# A nanobody against an Allomyces macrogynus SRA1/Sec31 domain

An arginine on one of the target's helices formed a salt bridge with the starting nanobody, in a mostly helical site where several other arginines lay among hydrophobic side chains. The target was an SRA1/Sec31 domain-containing protein from Allomyces macrogynus, and the binder was a 126-residue VHH. All structures and binding changes described here were computed, not measured.

Target sequence: MTIPGWNDPNAAIFHAHLDDTADAAQDQVHARLAAVVDKVKAAPPAGLNTRIIADSEKRLQDVLQRLHTHALPTPLAAQIALVLDAYEAQNADETARQLQTLSTSFVDESRWIVGLRRLLAA

Starting nanobody: QVQLQESGGGLVQAGGSLRLSCAASERTSSLKVVGWFRQGPGKEREFAAAISLTGGTTYYADSVKGRFTISRDNDKNTVYLQMNSLKPDDTAVYYCAADQVYVGAMVYSRDLYFYWGQGTQVTVSS

Folding the sequences together gives this model.
């Protein structure tokens, strides 16, 4: 009596897997973006003071909330992931390129993108 | 930290001219955009002009276009607003604003700018 899905939660999840994968991707981006904010607050780079870090964090609350509620468009979450991939790899040139693409591709998101660019440009 | 200081305000007759200056104290290589905003009596602070410090692109509100010119002096960390053909409606406190990020679509919005000066009064008498 080993029908898939009956005693195997993987099969029961299968039909929701595509939506859950997009949600899981946004949960991962949320966690990674929040970690950047924490890292910058703990060790502020040259050129950033506590006031501009706090302002930038406040701007980022919009995108963080939307990631947390899975309300971000998939292409936007994917572009944020590309920025974070480059940043975490310590590739400054690629980080700058991906931030520029983020800004030009999503002009309606500019307020929180300004916050992100300030934090990562250091 | 960046501090912005405006100067050049004053009293002038209609048709006259003034030149405002915005001097940045430090880290001008980190600044990418400077804007001028103004607030008239009983009005909200509104955009007047901006300049990109990376490419030199200039922006003007329709109400000042052709009369105001924004420019910069890279050697002196200073941005200027030349105001010609002044009208009584130009009477306002003029604020310099700046940010480390330049986004052309946002230059008109106060939300782009983190750094602000204290303002300088311009009064245009009829």
């Amino acid at each position: 009596m080993t029908i898939p899905g009956w005693n195997d939660p993987n099969a029961a999840i299968f039909h929701a897997h595509l939506d859950d994968t997009a949600d899981a991707a946004q949960d991962q981006v949320h966690a990674r973006l929040a970690a950047v904010v924490d890292k910058v607050k703990a060790a502020p780079p040259a050129g950033l003071n506590t006031r501009i870090i706090a302002d930038s964090e406040k701007r980022l609350q919009d995108v963080l909330q939307r990631l947390h509620t899975h309300a971000l468009p998939t292409p936007l979450a994917a572009q944020i992931a590309l920025v974070l991939d480059a940043y975490e790899a310590q590739n400054a040139d690629e980080t700058a390129r991906q931030l520029q693409t983020l800004s030009t591709s999503f002009v309606d998101e500019s307020r929180w993108i300004v916050g992100l660019r300030r934090l990562l440009a250091a | 930290q960046v501090q912005l200081q405006e100067s050049g305000g004053g009293l002038v007759q209609a048709g006259g001219s003034l030149r405002l200056s915005c001097a940045a104290s430090e880290r001008t290589s980190s600044l990418k955009v400077v804007g001028w905003f103004r607030q008239g009596p009983g009005k909200e602070r509104e955009f007047a002009a901006a300049i990109s410090l990376t490419g030199g692109t200039t922006y003007y509100a329709d109400s000042v276009k052709g009369r105001f010119t924004i420019s910069r002096d890279n050697d002196k960390n200073t941005v200027y607003l030349q105001m010609n053909s002044l009208k009584p409606d130009d009477t306002a406190v003029y604020y310099c604003a700046a940010d480390q990020v330049y986004v052309g679509a946002m230059v008109y919005s106060r939300d782009l700018y983190f750094y602000w000066g204290q303002g300088t009064q311009v009064t245009v008498s009829s």

Numbering runs sequentially along each chain and follows no antibody scheme. The starting contacts, like all the mutations, were in CDR3. Binder D99 paired with that arginine, target R118, and binder D111 engaged target R59 and R111. Binder V101, M106, L112, F114 and Y115 supplied the packing. Each mutant was compared with the incumbent, the best design up to that point.

## L112W+F114Q

Predicted affinity with L112W+F114Q was greatly diminished versus the starting design, which stayed the incumbent. Binder L112 had rested on target V114, and binder F114 on target R51, I52 and D55. The mutant could not be placed reliably, and the loss could not be assigned to either mutation alone.

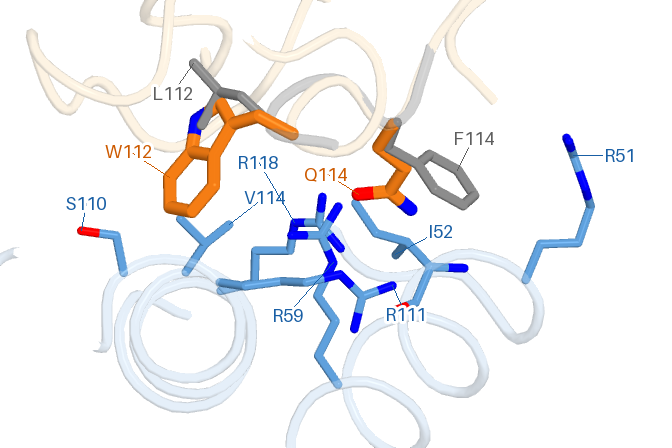
L112W+F114Q laid onto the earlier pose, with old side chains gray, new ones orange and target residues, including I52 and V114, blue. Throughout, dashed lines are the polar contacts of just the one model drawn; some don't hold up in repeat predictions, and the text doesn't count them.

## L112Q

Introduced into the incumbent, L112Q produced essentially no net change in predicted binding and was not kept. Leucine had packed against target V114, whereas glutamine only grazed target V114 and R118. Close hydrophobic packing here was apparently dispensable in this background.

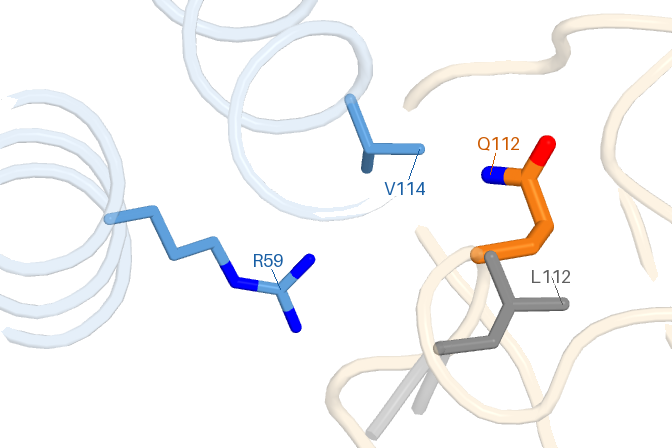
L112Q beside target R59 and V114.

## V103I

The consequence of V103I was strengthened binding in the model, and this mutant became the incumbent. Valine had made no consistent contact, while isoleucine lay against target S103 and R117. Its extra carbon probably brought the side chain within reach of the surface.

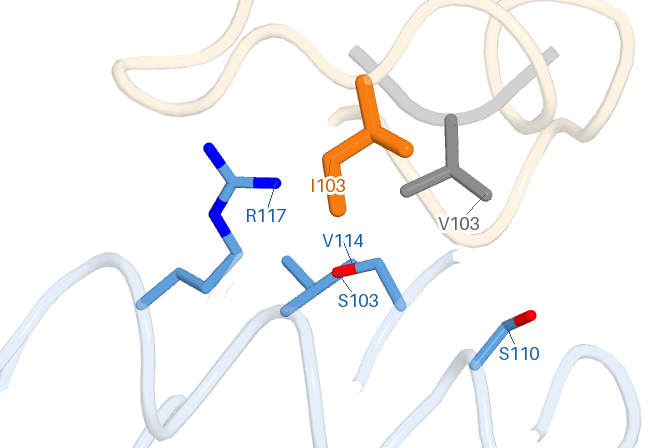
V103I with target S103, S110, V114 and R117.

## M106L

With M106L, computed affinity was diminished versus the incumbent, so methionine stayed. It had spanned target S110 and V114, but leucine met only S110. The shorter, branched side chain seemed unable to cover both.

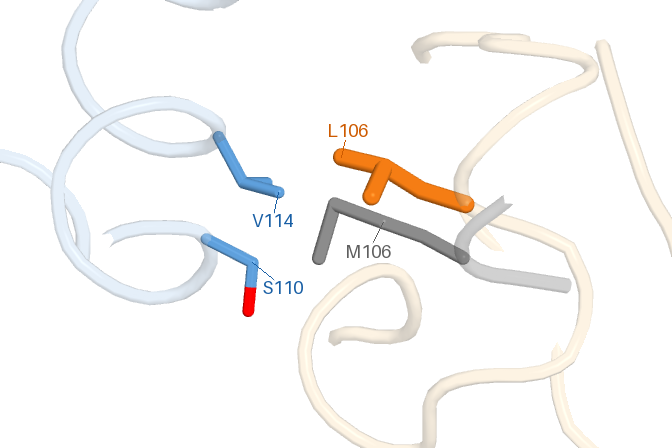
M106L next to target S110 and V114.

## F114I

Placed in the incumbent, F114I produced a large loss in predicted binding and was discarded. The phenylalanine had lain against target R51, I52 and D55, and with isoleucine no dependable binding mode emerged. Hydrophobicity alone apparently could not replace a broad, flat ring.

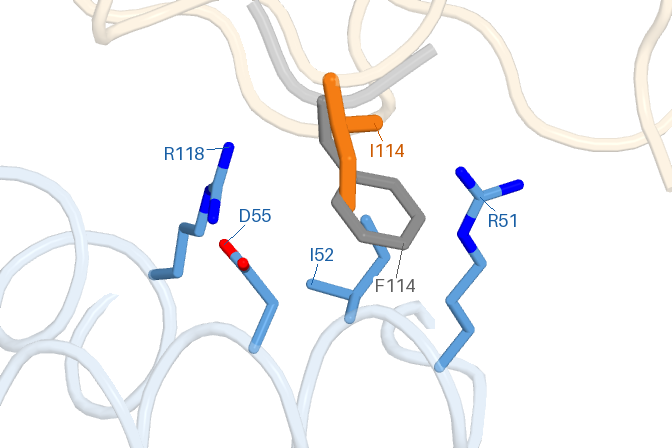
F114I among target R51, I52, D55 and R118.

## L112R

L112R resulted in greatly weakened predicted binding and was dropped. Leucine had contacted target V114, while the mutant's position on the target was uncertain. Since neutral glutamine had been tolerated, a likely cause was the added positive charge near target R59 and R111.

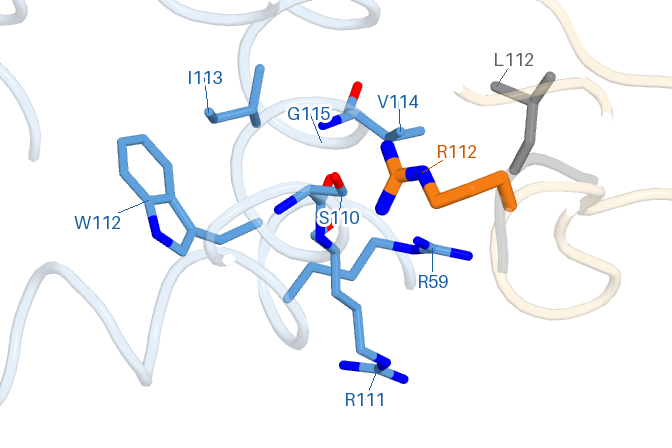
L112R laid onto the earlier pose, near target R59, R111 and V114.

## D111R

Modelled affinity for D111R fell far below that of the incumbent, which stood. The aspartate had made a backbone hydrogen bond to target R59, and the mutant gave no trustworthy complex. Reversing the charge beside target R59 and R111 plausibly turned attraction into repulsion.

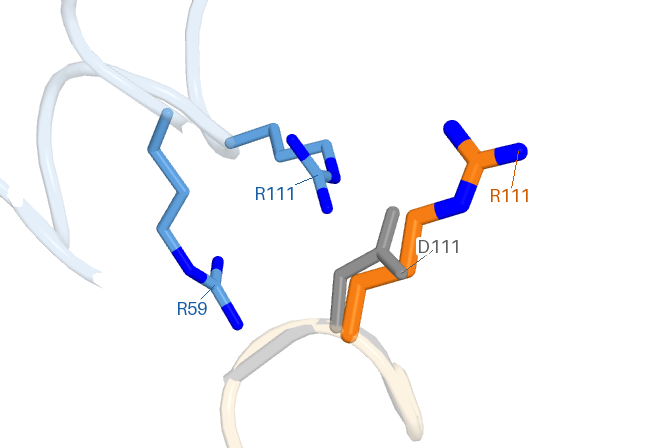
D111R overlaid on the earlier pose, with target R59 and R111.

## D99W

In the incumbent, D99W produced a steep loss in computed binding and was rejected. It removed the salt bridge to target R118, and the mutant could not be docked with confidence. Both the missing charge and the bulk of the indole may have contributed.

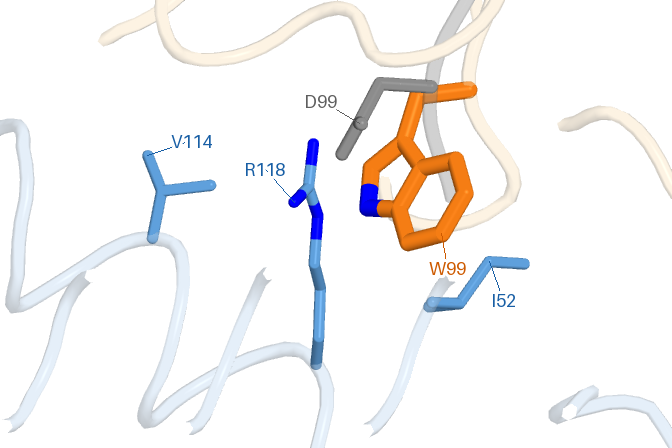
D99W near target I52, V114 and R118.

## D99E

The predicted consequence of D99E was strengthened binding, and it joined V103I in the incumbent. Glutamate kept the salt bridge to target R118, although binder Q100 lost a hydrogen bond to the backbone of target G47. The longer acid may have met the arginine more comfortably, but the contacts alone did not explain the gain.

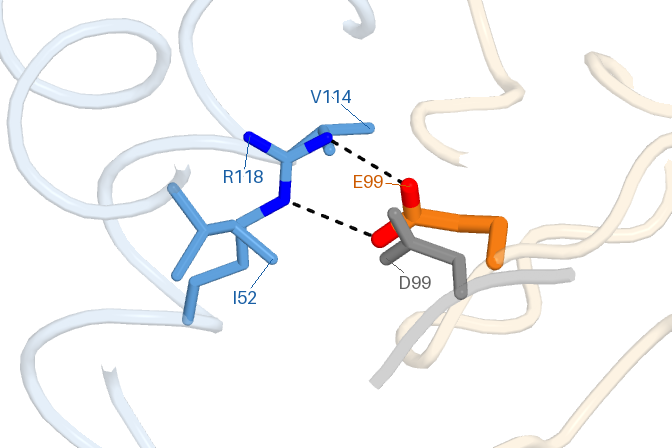
D99E with target I52, V114 and R118.

## L112T

Expected affinity with L112T was sharply diminished, and the incumbent kept its leucine. Packing on target V114 gave way to glancing contacts with target R59, V114 and R118, and binder M106 also lost touch with V114. Glutamine had loosened the contact at 112 without penalty, so threonine's β-branching may have disturbed the loop itself.

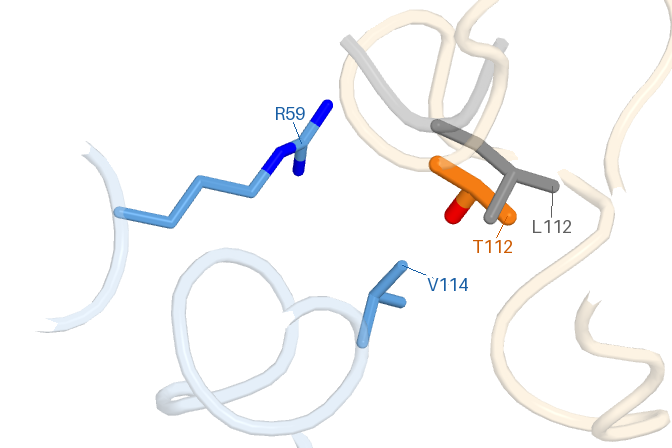
L112T beside target R59 and V114.

## F114Y

Introduced into the incumbent, F114Y produced a loss in predicted binding and was not adopted. Tyrosine retained the ring's contacts with target I52, D55 and R118 but not R51, and binder Q100 came away from target I52. The added hydroxyl perhaps shifted the ring within a close-fitting site.

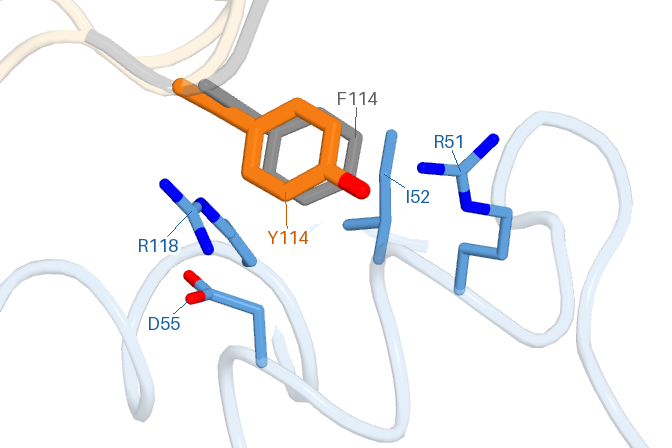
F114Y among target R51, I52, D55 and R118.

## F114L

F114L led to much weaker modelled binding and was set aside. Phenylalanine had touched target R51, I52, D55 and R118, whereas the leucine mutant had no reliable placement. As with isoleucine, this suggested a need for an aromatic face.

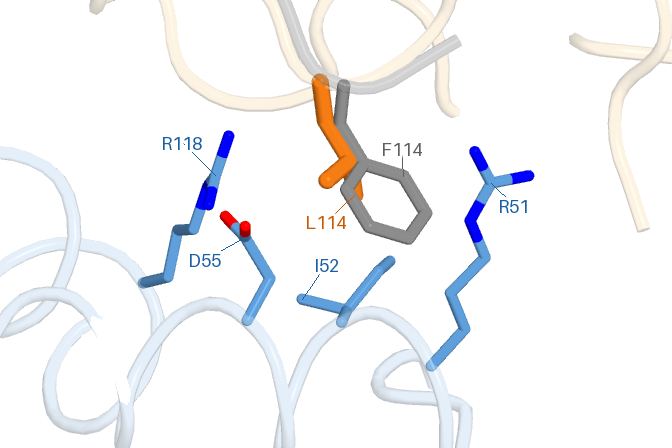
F114L with target R51, I52, D55 and R118.

## D111E+F114E

Predicted affinity for D111E+F114E was far lower than the incumbent's, and neither mutation was kept. Binder D111 had provided a backbone hydrogen bond to target R59 and a salt bridge to target R111, while binder F114 had covered the patch around target I52. No credible complex emerged. Losing the ring could have sufficed, so the effect of D111E remained unknown.

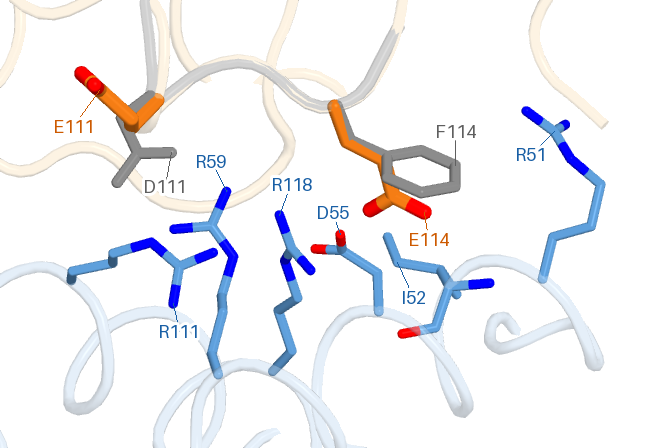
D111E+F114E laid onto the earlier pose, with target residues including I52, D55, R59 and R111.

## A105I+D111W

Added to the incumbent, A105I+D111W produced a large loss in computed binding and was discarded. Isoleucine settled against target V107, which alanine had only brushed. Tryptophan kept the backbone hydrogen bond to target R59 but replaced the salt bridge to target R111 with packing. The lost charge was a plausible cause, though neither mutation was tested alone.

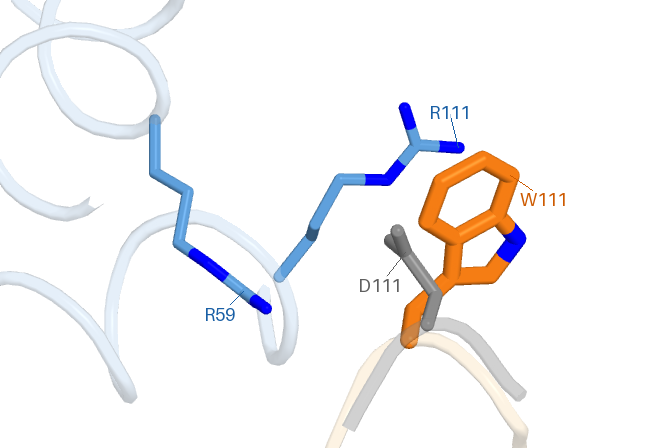
D111W beside target R59 and R111.

## I103F

The consequence of I103F was stronger predicted binding, and it was carried forward. Isoleucine had by now contacted only target R117, whereas phenylalanine reached target L99, S103, I113 and R117. The ring appeared to fill a partly hydrophobic surface and help seat the loop. Binder Q100 regained its hydrogen bond to the target G47 backbone, binder V101 met target A121, and binder Y102 made a backbone hydrogen bond to target R117.

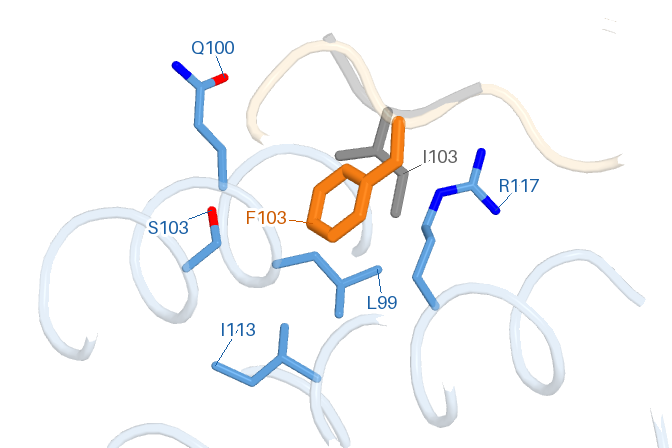
I103F with the old binder laid onto the new pose, among target L99, Q100, S103, I113 and R117.

## F114L in the F103 background

With F114L, computed affinity was again greatly diminished, and the incumbent stood. Packing against target R51, I52 and D55 gave way to an uncertain binding mode. The new contacts at binder 103 apparently could not compensate for losing this ring.

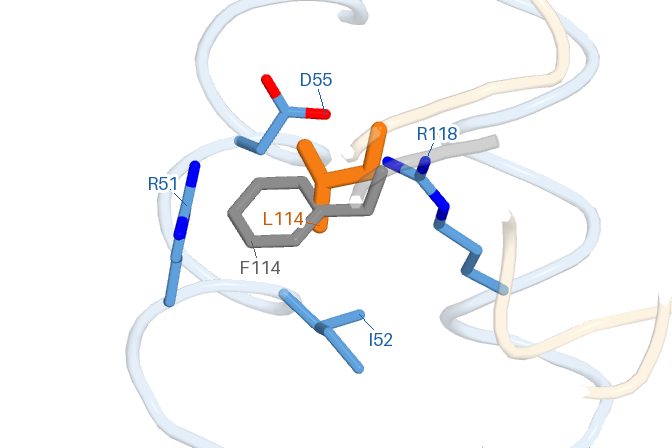
F114L near target R51, I52, D55 and R118.

## Q100D

Introduced into the incumbent, Q100D produced a large loss in predicted binding and was dropped. Binder Q100 had hydrogen-bonded to the backbone of target G47 and N49 and leaned on target I52, but aspartate only skimmed N49 and I52. Binder F103 also exchanged its contact with target I113 for one with target Q100. Shorter and lacking an amide donor, aspartate was probably unable to hold the target loop.

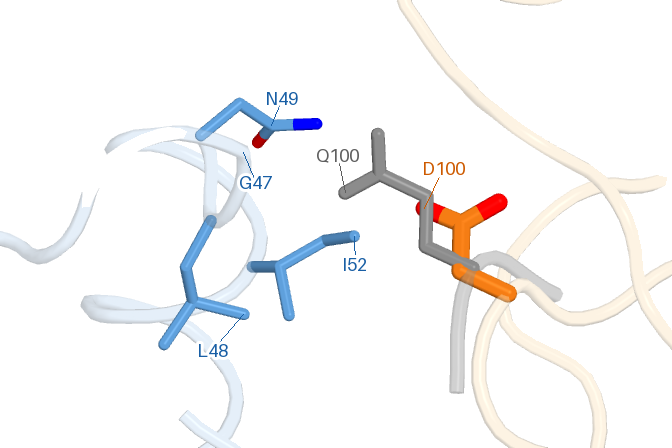
Binder Q100D with target G47, L48, N49 and I52.

## Y102F+M106L

Y102F+M106L resulted in strengthened binding in the model, and both mutations were kept. Binder 102 retained its backbone hydrogen bond to target R117. Binder 106 stayed against target S103 and S110 but lost target V114. These contacts did not explain the gain. M106L alone had been unfavorable in an earlier background, but Y102F was never tested alone, so neither could take the credit.

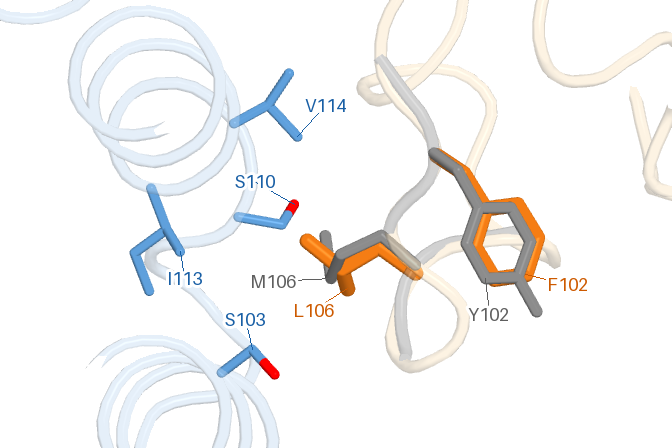
Y102F+M106L with target S103, S110, I113 and V114.

## D99E+Y102F+V103F+M106L

The best design overall carried D99E+Y102F+V103F+M106L relative to the start. It was predicted to bind far better than the starting nanobody, and its interface was modelled with confidence.

Final nanobody: QVQLQESGGGLVQAGGSLRLSCAASERTSSLKVVGWFRQGPGKEREFAAAISLTGGTTYYADSVKGRFTISRDNDKNTVYLQMNSLKPDDTAVYYCAAEQVFFGALVYSRDLYFYWGQGTQVTVSS

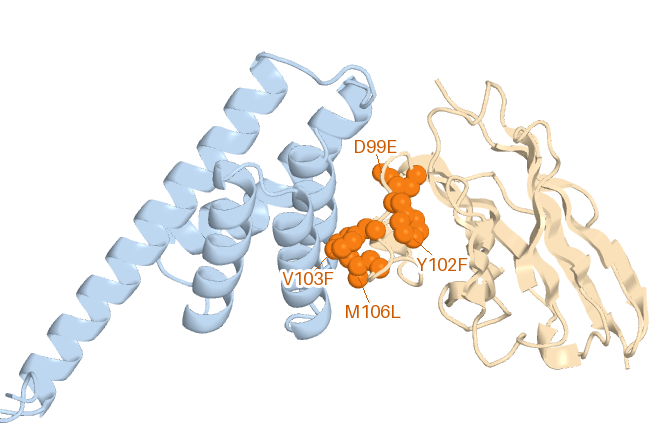
The whole final complex, with the target pale blue, the binder pale orange and side chains that differ from the start as orange spheres.

## What the predictions favored

The predictions favored a CDR3 that met the target's arginines with acids and its helical surfaces with aromatic rings. Glutamate was preferred at binder 99, opposite target R118, and aspartate at binder 111, beside target R59 and R111, although the final model showed hydrogen bonds and packing there without a salt bridge. Phenylalanine was the best residue tried both at binder 114, on target R51, I52 and D55, and at binder 103, on the surface around target L99, I113 and R117.

Glutamine at binder 100 suited the backbone of the target loop around N49. Binder 112 accepted leucine or glutamine, and leucine at binder 106 was favored only in the mutant that also carried F102. The changes to avoid were replacing binder F114, even with tyrosine, putting tryptophan in place of the acid at 99, shortening 100 to aspartate, placing threonine at 112, and adding arginine at 111 or 112 against an already positive surface.